# Side-chain substitutions in an antibody Fv against a Sulfitobacter DUF1320 protein

## Sequences and site

Target, a DUF1320 domain-containing protein from Sulfitobacter: MTYATVDDLKQTIPNRDLALLTDFDGAGDTVDDSRLEAALRDGTAEVNGMISKVVALPLDNPPDMLRVACRDIAIHRLYANAGRVTETQQKLRDAAMSYLRMIRDGKVSIGDSEGGAEVEASEGAMTIEGPERVFTRDSLRRF

Starting Fv: VH: QVQLQESGPGLVAPSQSLSITCTVSGFSLTKSDVNWVRQPPGKGLEWLGMITDRGLTAYNSALKSRLSISKDNSKSQVFLKMNSLHTDDTARYYCARTEHDGMDYWGQGTTLTVSS VL: DIVLTQSPASLSASVGETVTITCRASGNIKGYLAWYQQKQGKSPQLLVYYAFILVDGVPSRFSGSGSGTQYSLKINSLQPDDFGSYYCQHIDSYPFTFGGGTKLEIK

In silico complex, binder last:
Amino acid sequence: MTYATVDDLKQTIPNRDLALLTDFDGAGDTVDDSRLEAALRDGTAEVNGMISKVVALPLDNPPDMLRVACRDIAIHRLYANAGRVTETQQKLRDAAMSYLRMIRDGKVSIGDSEGGAEVEASEGAMTIEGPERVFTRDSLRRF
Amino acid sequence: QVQLQESGPGLVAPSQSLSITCTVSGFSLTKSDVNWVRQPPGKGLEWLGMITDRGLTAYNSALKSRLSISKDNSKSQVFLKMNSLHTDDTARYYCARTEHDGMDYWGQGTTLTVSS
Amino acid sequence: DIVLTQSPASLSASVGETVTITCRASGNIKGYLAWYQQKQGKSPQLLVYYAFILVDGVPSRFSGSGSGTQYSLKINSLQPDDFGSYYCQHIDSYPFTFGGGTKLEIK
């Protein structure tokens, strides 16, 4: 099971690049879902590699930020394989890795973790949009 | 340092053809996309078309029958050709690199006047 | 083709004011929207890409936001150097159309 889906990738990658990132040897006019699926498996492995020592895997109800992190890591891998990584993809991957490092270092606790460290609330300017979140049960302030 | 520079004829008669050359330096045409944009006097920006690192082209839908973009990677040059010129094609013509999901470096542009 | 409707077409403001320019897309562009500034007689300069990421060296008083079909550029505490024309452009799919522009003039 992957944290993000093929549809997550298709809704995030610009339409101009979908075929090019998945069909390196062809005309670049068809999208190869198997290449997208492989990138998601690799992104999931990278997420799990970062968090496995502080959470029990598999997660029963992974937080949505893991979906976002996996998505952005997978996209970066697709662009890297095409030799086309831009600053957009690099910045989004860096934000994903920063979030994962906070989990690994015990600064963010995620859902089903029983042994997670206490979390200081913080806002990541590049990765957190919408309502401010504090990742403890007592600090959920709104829906 | 990334630079783009346009060179073109300056003045052309109606019904003739335009050929403008964009010479680039500080980056490779095999790793970046280049766009063509024009701006009529006192008006906004109009995207004309582009050529990708792999040589694929795309064009402004209203102008595509008159436009051709090509490049020579070894000479670091991108070419814009436009046929059947009208006085309405009078504008400043820019080439610009796509990077950062935007056109991050622009040439200074070259002015084309189409006048009878 | 995606059409970008930019508003207002022109705007007068004083130094120190905060202004917002909007760009509405005729279809979802997935955040692939850029903002450009063009000063009189100069080439356009990229300010913002991917809706909200500032180009290095652009002052932090500029900020971009939006998603889907609706996007904004905000300029806090206007400076004399900020007056000029502003354009949005999408790059999700071909053609990479521009908005009609906003002329920002000193009041």
């Amino acid at each position: 099971m992957t944290y993000a889906t093929v549809d997550d990738l298709k809704q995030t990658i610009p339409n101009r690049d979908l075929a090019l990132l998945t069909d390196f040897d062809g005309a670049g006019d068809t999208v190869d879902d198997s290449r997208l699926e492989a990138a998601l498996r690799d992104g999931t492995a990278e997420v799990n590699g970062m968090i496995s020592k502080v959470v029990a895997l598999p997660l029963d109800n992974p937080p949505d930020m893991l979906r976002v992190a996996c998505r952005d890591i997978a996209i970066h891998r697709l662009y890297a394989n095409a030799g086309r990584v831009t600053e957009t993809q690099q910045k989004l991957r860096d934000a994903a890795m920063s979030y994962l490092r906070m989990i690994r270092d015990g600064k963010v606790s995620i859902g089903d973790s029983e042994g997670g460290a206490e979390v200081e609330a913080s806002e990541g300017a590049m990765t957190i949009e919408g309502p401010e979140r504090v990742f403890t049960r007592d600090s959920l302030r709104r829906f | 340092q990334v630079q783009l520079q346009e060179s073109g004829p300056g003045l052309v008669a109606p019904s003739q053809s335009l050929s403008i050359t964009c010479t680039v330096s500080g980056f490779s045409l095999t790793k970046s996309d280049v766009n063509w944009v024009r701006q009529p006097p006192g008006k906004g920006l109009e995207w004309l078309g582009m050529i990708t690192d792999r040589g694929l082209t795309a064009y402004n839908s209203a102008l595509k029958s008159r436009l051709s973009i090509s490049k020579d990677n070894s000479k670091s040059q991108v070419f814009l050709k436009m046929n059947s010129l009208h006085t309405d094609d009078t504008a400043r013509y820019y080439c610009a690199r796509t990077e950062h999901d935007g056109m991050d470096y622009w040439g200074q542009g070259t002015t084309l006047t189409v006048s009878s | 083709d995606i059409v970008l409707t930019q508003s207002p077409a022109s705007l007068s403001a004083s130094v120190g004011e905060t202004v917002t320019i909007t760009c509405r897309a005729s279809g979802n562009i997935k955040g692939y929207l850029a903002w450009y500034q063009q000063k009189q007689g100069k080439s356009p300069q990229l300010l913002v890409y991917y809706a909200f990421i500032l180009v290095d060296g652009v002052p932090s008083r500029f900020s971009g936001s939006g998603s889907g079909t609706q996007y904004s550029l905000k300029i806090n505490s206007l400076q004399p150097d900020d007056f000029g024309s502003y354009y949005c452009q999408h790059i999700d799919s071909y053609p990479f159309t521009f908005g009609g522009g906003t002329k920002l003039e000193i009041k």

All structures and binding effects reported here were computed, and none was measured. Numbering is sequential along each chain. Binder residues are marked VH or VL, and unmarked residues belong to the target.

The site centred on two stretches of helix and loop, Lys10 to Leu20 and Ala82 to Leu92. In the starting model, VL CDR-L1 and CDR-L3 hydrogen-bonded to the first, while VL Tyr49 and CDR-L2 rested against the second. VH Asp33 and VH Asp53 formed salt bridges with Arg84, and VH Asp101 formed one with Arg16.

Each mutant was compared with the parent sequence, meaning the best design at that point.

## CDR-L2, CDR-L3 and the contact with Glu87

Relative to the parent sequence, VL tyrosine 50 to methionine with VL aspartate 92 to lysine was predicted to strongly disfavor complex formation. VL Tyr50 had lain against Thr88 and Leu92, and VL Asp92 had hydrogen-bonded to Asn15 and the Arg16 backbone. The mutant could not be placed reliably, so its contacts were unknown. Loss of the aromatic ring or a new positive charge near Arg16 could have been responsible.

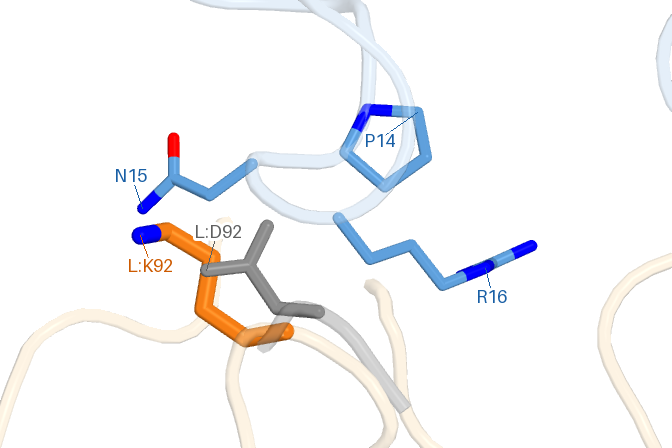
VL aspartate 92 to lysine, overlaid on the earlier pose beside Pro14, Asn15 and Arg16, with the old side chain gray, the new one orange and target residues blue. Each close-up shows one of several predicted models, with close polar atoms joined by dashes; only those that persist from model to model count as bonds in the text.

After VH histidine 100 to asparagine and VL glycine 31 to arginine, predicted binding improved. VH Asn100 touched Glu87 as the histidine had, and neither residue at VL 31 made a lasting contact, so the contacts did not explain the gain. Both substitutions entered the parent sequence.

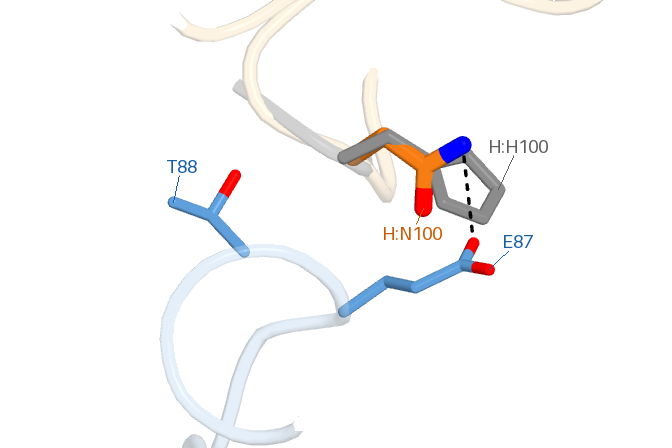
VH histidine 100 to asparagine, with Glu87 and Thr88.

## The Lys10 to Arg16 stretch and neighbouring contacts

The mutant carrying VL lysine 30 to glutamate and VL serine 93 to glutamate was a much weaker predicted binder than the parent sequence. VL Lys30 had hydrogen-bonded to the Asn15 side chain and the backbones of Lys10 and Ile13. The glutamate kept only the contact with Gln11, and the Fv shifted. A carboxylate cannot donate hydrogen bonds to backbone carbonyls, which probably mattered here. VL 93 only grazed Asn15 and Arg16 in either form.

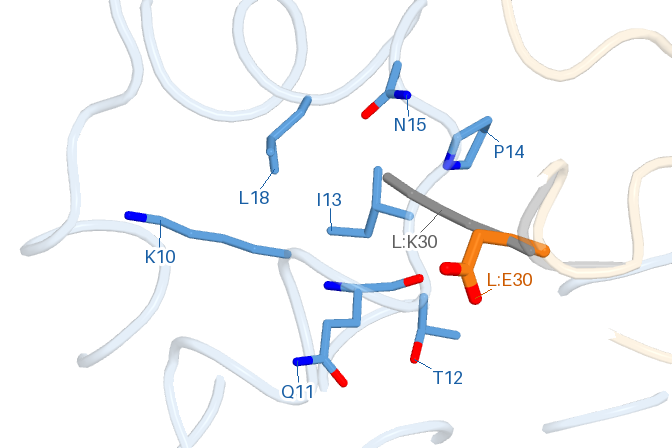
VL lysine 30 to glutamate, with Lys10 to Asn15 and Leu18.

With VL lysine 30 to leucine and VL tyrosine 49 to glutamate, the target was expected to be held far more weakly. The leucine still met Gln11 but had no polar group to replace the lysine's bonds. The glutamate gave up the tyrosine's contact with Thr88. As the pose moved, VH Asn100 lost Glu87, and VH Asp101 and VL Tyr50 lost Thr88.

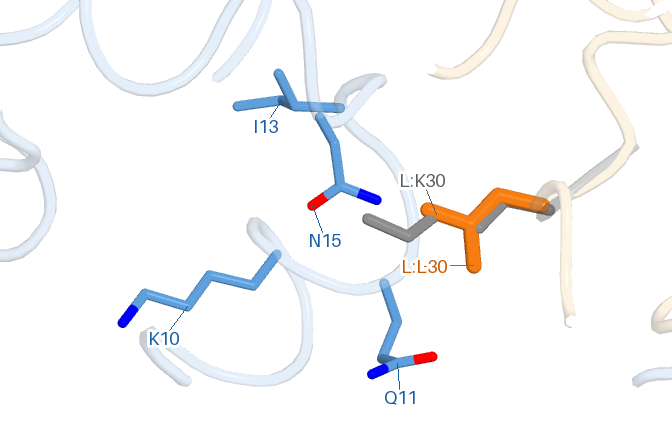
VL lysine 30 to leucine, with the old binder overlaid on the new pose near Lys10, Gln11, Ile13 and Asn15.

With VL isoleucine 53 to lysine and VL tyrosine 94 to leucine in place, modelled binding was much weaker than for the parent sequence. The isoleucine had brushed Thr88 and Lys91, whereas the lysine found no stable partner. The leucine hardly reached Arg16, against which the tyrosine had packed. The Fv moved, and other contacts with Glu87 and Thr88 were lost. Repulsion from Lys91 and removal of a ring beside Arg16 were both plausible causes.

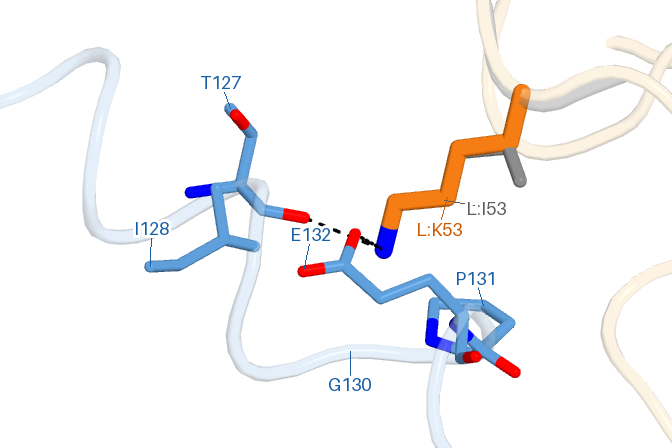
VL isoleucine 53 to lysine, with the old binder overlaid on the new pose near Thr127, Ile128, Gly130, Pro131 and Glu132.

VL tyrosine 32 to isoleucine with VL serine 93 to aspartate appeared in the prediction to disfavor complex formation. The isoleucine retained the contact with Pro14 but could not reproduce the tyrosine's hydrogen bonds to Gln89 and the Thr12 backbone. VL Asp93 settled against Asn15, while its neighbour VL Asp92 lost a hydrogen bond to that residue. A new bond from VL Asn28 to Gln11 apparently did not compensate.

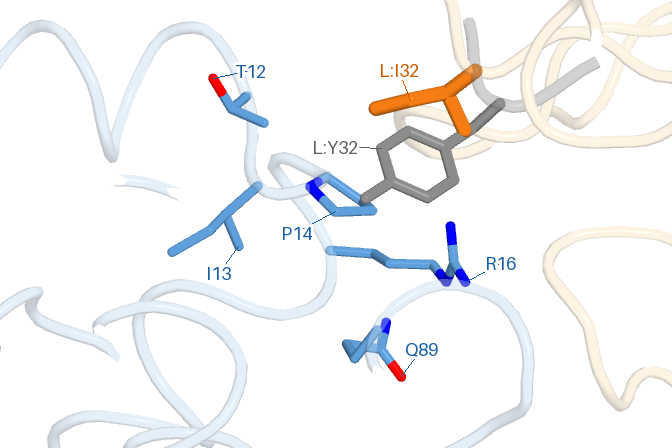
VL tyrosine 32 to isoleucine, with Thr12, Ile13, Pro14, Arg16 and Gln89.

Predicted binding deteriorated sharply after VH aspartate 53 to asparagine and VL lysine 30 to glutamine. The salt bridge from VH 53 to Arg84 became a neutral hydrogen bond. VL Gln30 kept Gln11 and the bond to the Ile13 backbone, but lost Lys10 and Asn15, and the pose changed. Every replacement of VL Lys30 had thus accompanied a large predicted loss, which suggested that its long, charged donor mattered, although it was never changed alone.

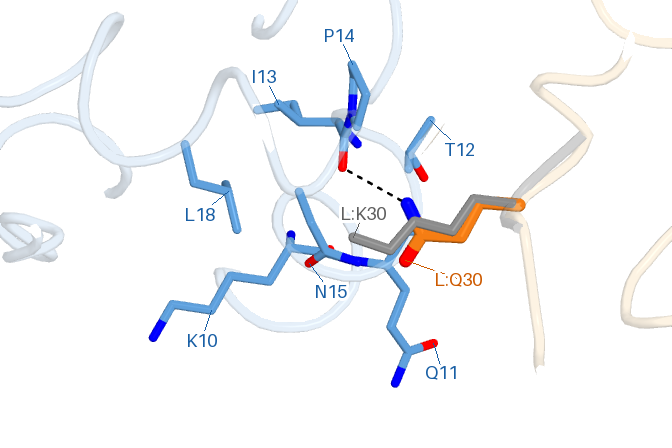
VL lysine 30 to glutamine, with Lys10 to Asn15 and Leu18.

## The Thr88 helix, Arg16 and the C-terminus

The mutant with VL isoleucine 53 to leucine and VL isoleucine 91 to valine was a stronger predicted binder than the parent sequence. VL Leu53 packed against Thr88 and Lys91, which the isoleucine had only skimmed, perhaps because leucine branches farther from the backbone. VL Val91 kept the main-chain hydrogen bond to Arg16. The added packing was a possible explanation, but the two substitutions were not separated. Both were carried forward.

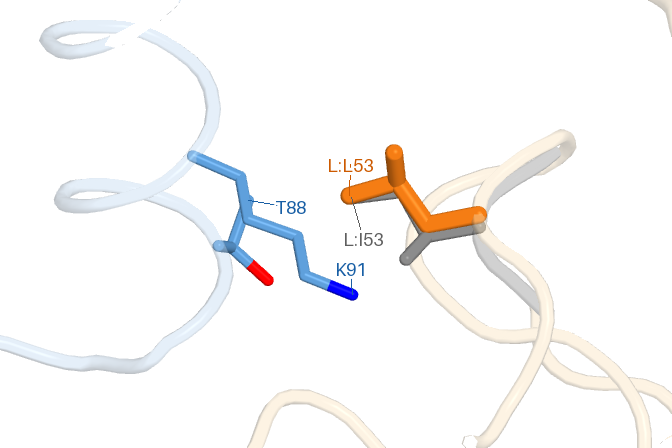
VL isoleucine 53 to leucine, with Thr88 and Lys91.

On changing VH aspartate 101 to glutamate and VL tyrosine 32 to tryptophan, the target was predicted to be held more weakly. The longer acid bonded to Thr86 as well as Thr88 but no longer formed the salt bridge with Arg16. The tryptophan preserved the contacts with Thr12 and Pro14 and also reached Thr88. The pose shifted, and VL Tyr49 lost Glu87. The new contacts seemed not to make up for the lost ion pair and altered fit.

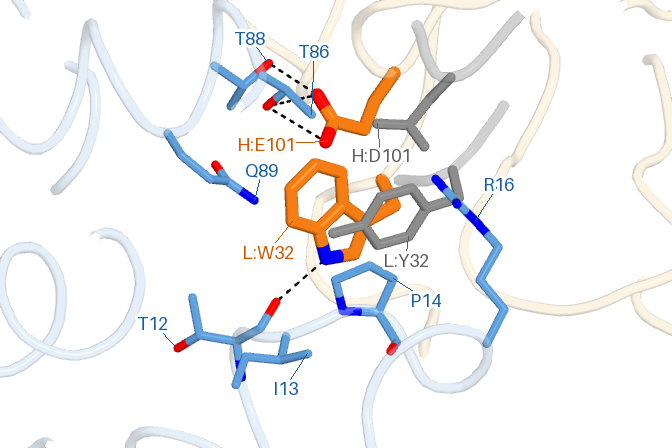
VL tyrosine 32 to tryptophan and VH aspartate 101 to glutamate, with Thr12 to Pro14, Arg16, Thr86, Thr88 and Gln89.

With VL phenylalanine 52 to threonine and VL phenylalanine 96 to tryptophan, computed binding was weaker than for the parent sequence. The threonine gained a hydrogen bond to the Phe143 backbone, where the phenylalanine had made no persistent contact. Both rings at VL 96 lay against Arg16. These contacts did not account for the decline.

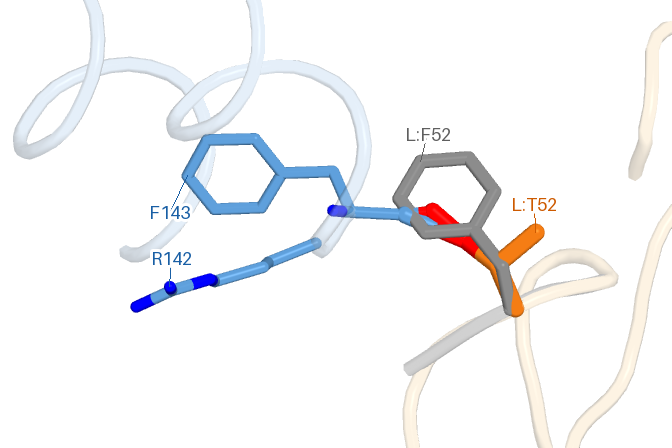
VL phenylalanine 52 to threonine, with Arg142 and Phe143.

VH aspartate 101 to serine with VL arginine 31 to tryptophan was predicted to disfavor complex formation. The serine kept the hydrogen bond to Thr88 but, like the glutamate before it, lacked the Arg16 salt bridge, again suggesting that this pair was valuable. VL Arg31, which by then rested on Arg142, gave way to a ring that scarcely met Gln11 and Thr12. Elsewhere, VH Arg54 approached the like-charged Arg84, and Glu87 lost contact with VH Asn100 while gaining a bond to VL Tyr49.

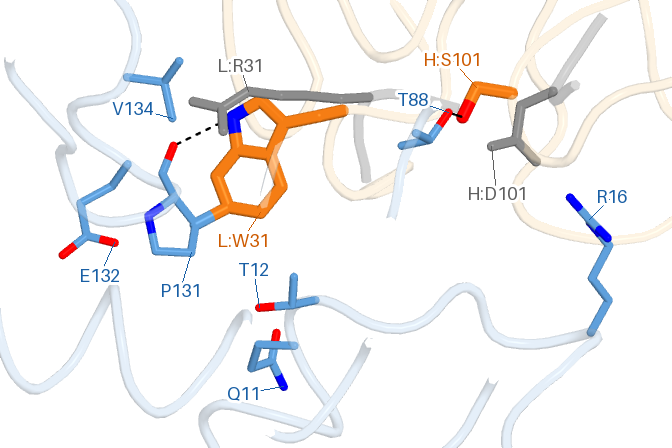
VL arginine 31 to tryptophan and VH aspartate 101 to serine, with Gln11, Thr12, Arg16, Thr88, Pro131, Glu132 and Val134.

After VL tyrosine 49 to arginine and VL tyrosine 50 to phenylalanine, modelled binding deteriorated greatly. VL Tyr49 had covered Glu87 and Thr88 and hydrogen-bonded to Lys91. The arginine formed a salt bridge with Glu87 and a bond to Thr88, but placed a positive charge near Lys91. VL Phe50 kept Thr88 and lost Leu92. The Fv shifted, and VL Leu53 lost its packing. With opposite charges close together, this helix face seemed better served by a neutral ring at VL 49.

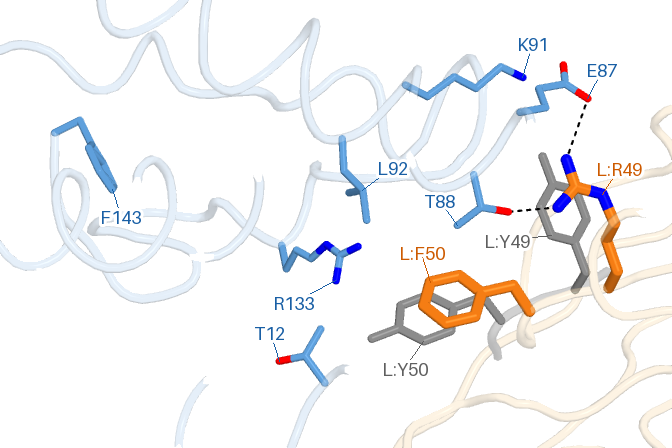
VL tyrosine 49 to arginine and VL tyrosine 50 to phenylalanine, with Thr12, Glu87, Thr88, Lys91, Leu92, Arg133 and Phe143.

## The Gly83 to Glu87 segment and CDR-L3

The mutant combining VH asparagine 100 to glutamate with VL phenylalanine 96 to tryptophan was a weaker predicted binder than the parent sequence. In the parent sequence, VH Asn100 hydrogen-bonded to Glu87. The glutamate replaced that bond with a probably repulsive pairing of acids, and the pose moved. VL Trp96 again stayed against Arg16, and its presence in both weaker mutants left open a cost from its bulk.

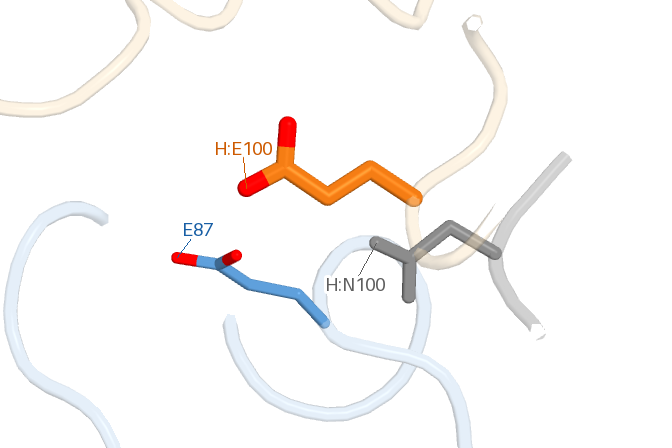
VH asparagine 100 to glutamate, with Glu87.

With VH aspartate 53 to tryptophan and VL serine 93 to arginine, the target was expected to be held more tightly. The tryptophan gave up a salt bridge but lay across Gly83 and Arg84, while VH Asp33 still paired with the arginine. A broad ring can cover an exposed glycine and an arginine side chain, which may have offset the lost charge. VL Arg93 made fuller contact with Asn15 than the serine had, and VL Tyr32 regained its bond to Gln89. Both substitutions were retained, with their separate contributions unresolved.

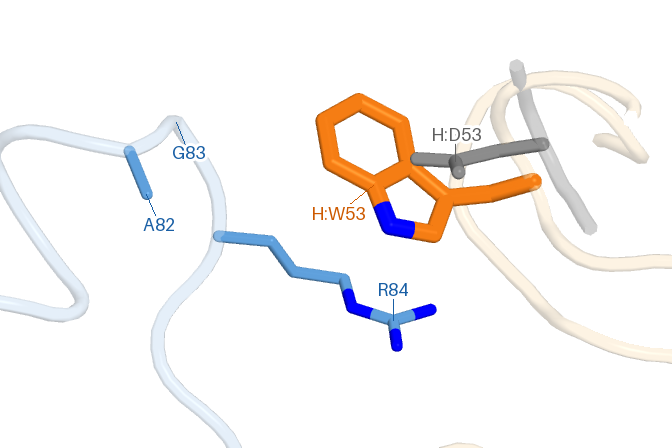
VH aspartate 53 to tryptophan, with Ala82, Gly83 and Arg84.

## The resulting interface

This last mutant was the best design overall, with a confidently modelled interface and much stronger predicted binding than the starting Fv. It carried VH Trp53 and VH Asn100, together with VL Arg31, VL Leu53, VL Val91 and VL Arg93.

Final Fv: VH: QVQLQESGPGLVAPSQSLSITCTVSGFSLTKSDVNWVRQPPGKGLEWLGMITWRGLTAYNSALKSRLSISKDNSKSQVFLKMNSLHTDDTARYYCARTENDGMDYWGQGTTLTVSS VL: DIVLTQSPASLSASVGETVTITCRASGNIKRYLAWYQQKQGKSPQLLVYYAFLLVDGVPSRFSGSGSGTQYSLKINSLQPDDFGSYYCQHVDRYPFTFGGGTKLEIK

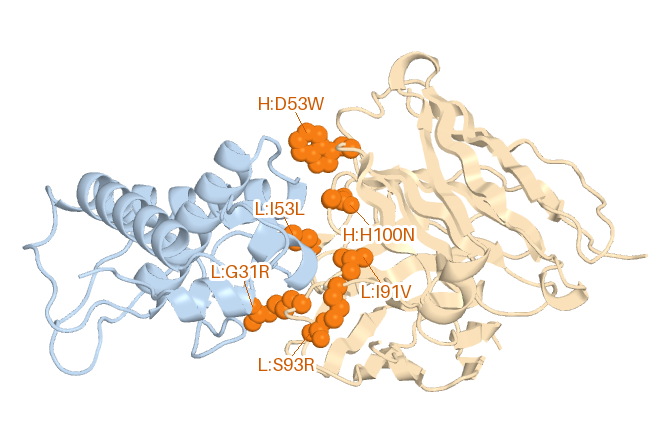
The final complex, with the target pale blue, the binder pale orange and side chains that differ from the start shown as orange spheres.

## What the target favors

Because substitutions came in pairs, preferences at single positions remained inferences. Along Lys10 to Asn15, the predictions favored side chains that hydrogen-bond to the target backbone: lysine at VL 30, tyrosine at VL 32 and aspartate at VL 92. At Arg16 they favored a short acid at VH 101, accompanied by tyrosine at VL 94 and phenylalanine at VL 96.

The Glu87 to Leu92 face was best matched by neutral residues, namely tyrosines at VL 49 and VL 50, leucine at VL 53 and asparagine at VH 100. At Arg84, the best model combined an acid at VH 33 with a large ring at VH 53.

The predictions argued against replacing VL Lys30, breaking the Arg16 salt bridge or enlarging VL Phe96. They also disfavored acids beside Glu87 or at VL 93, and positive charges beside Lys91 or at VL 92. A new hydrogen bond or salt bridge did not ensure better predicted binding, and every mutant that shifted the pose fared worse.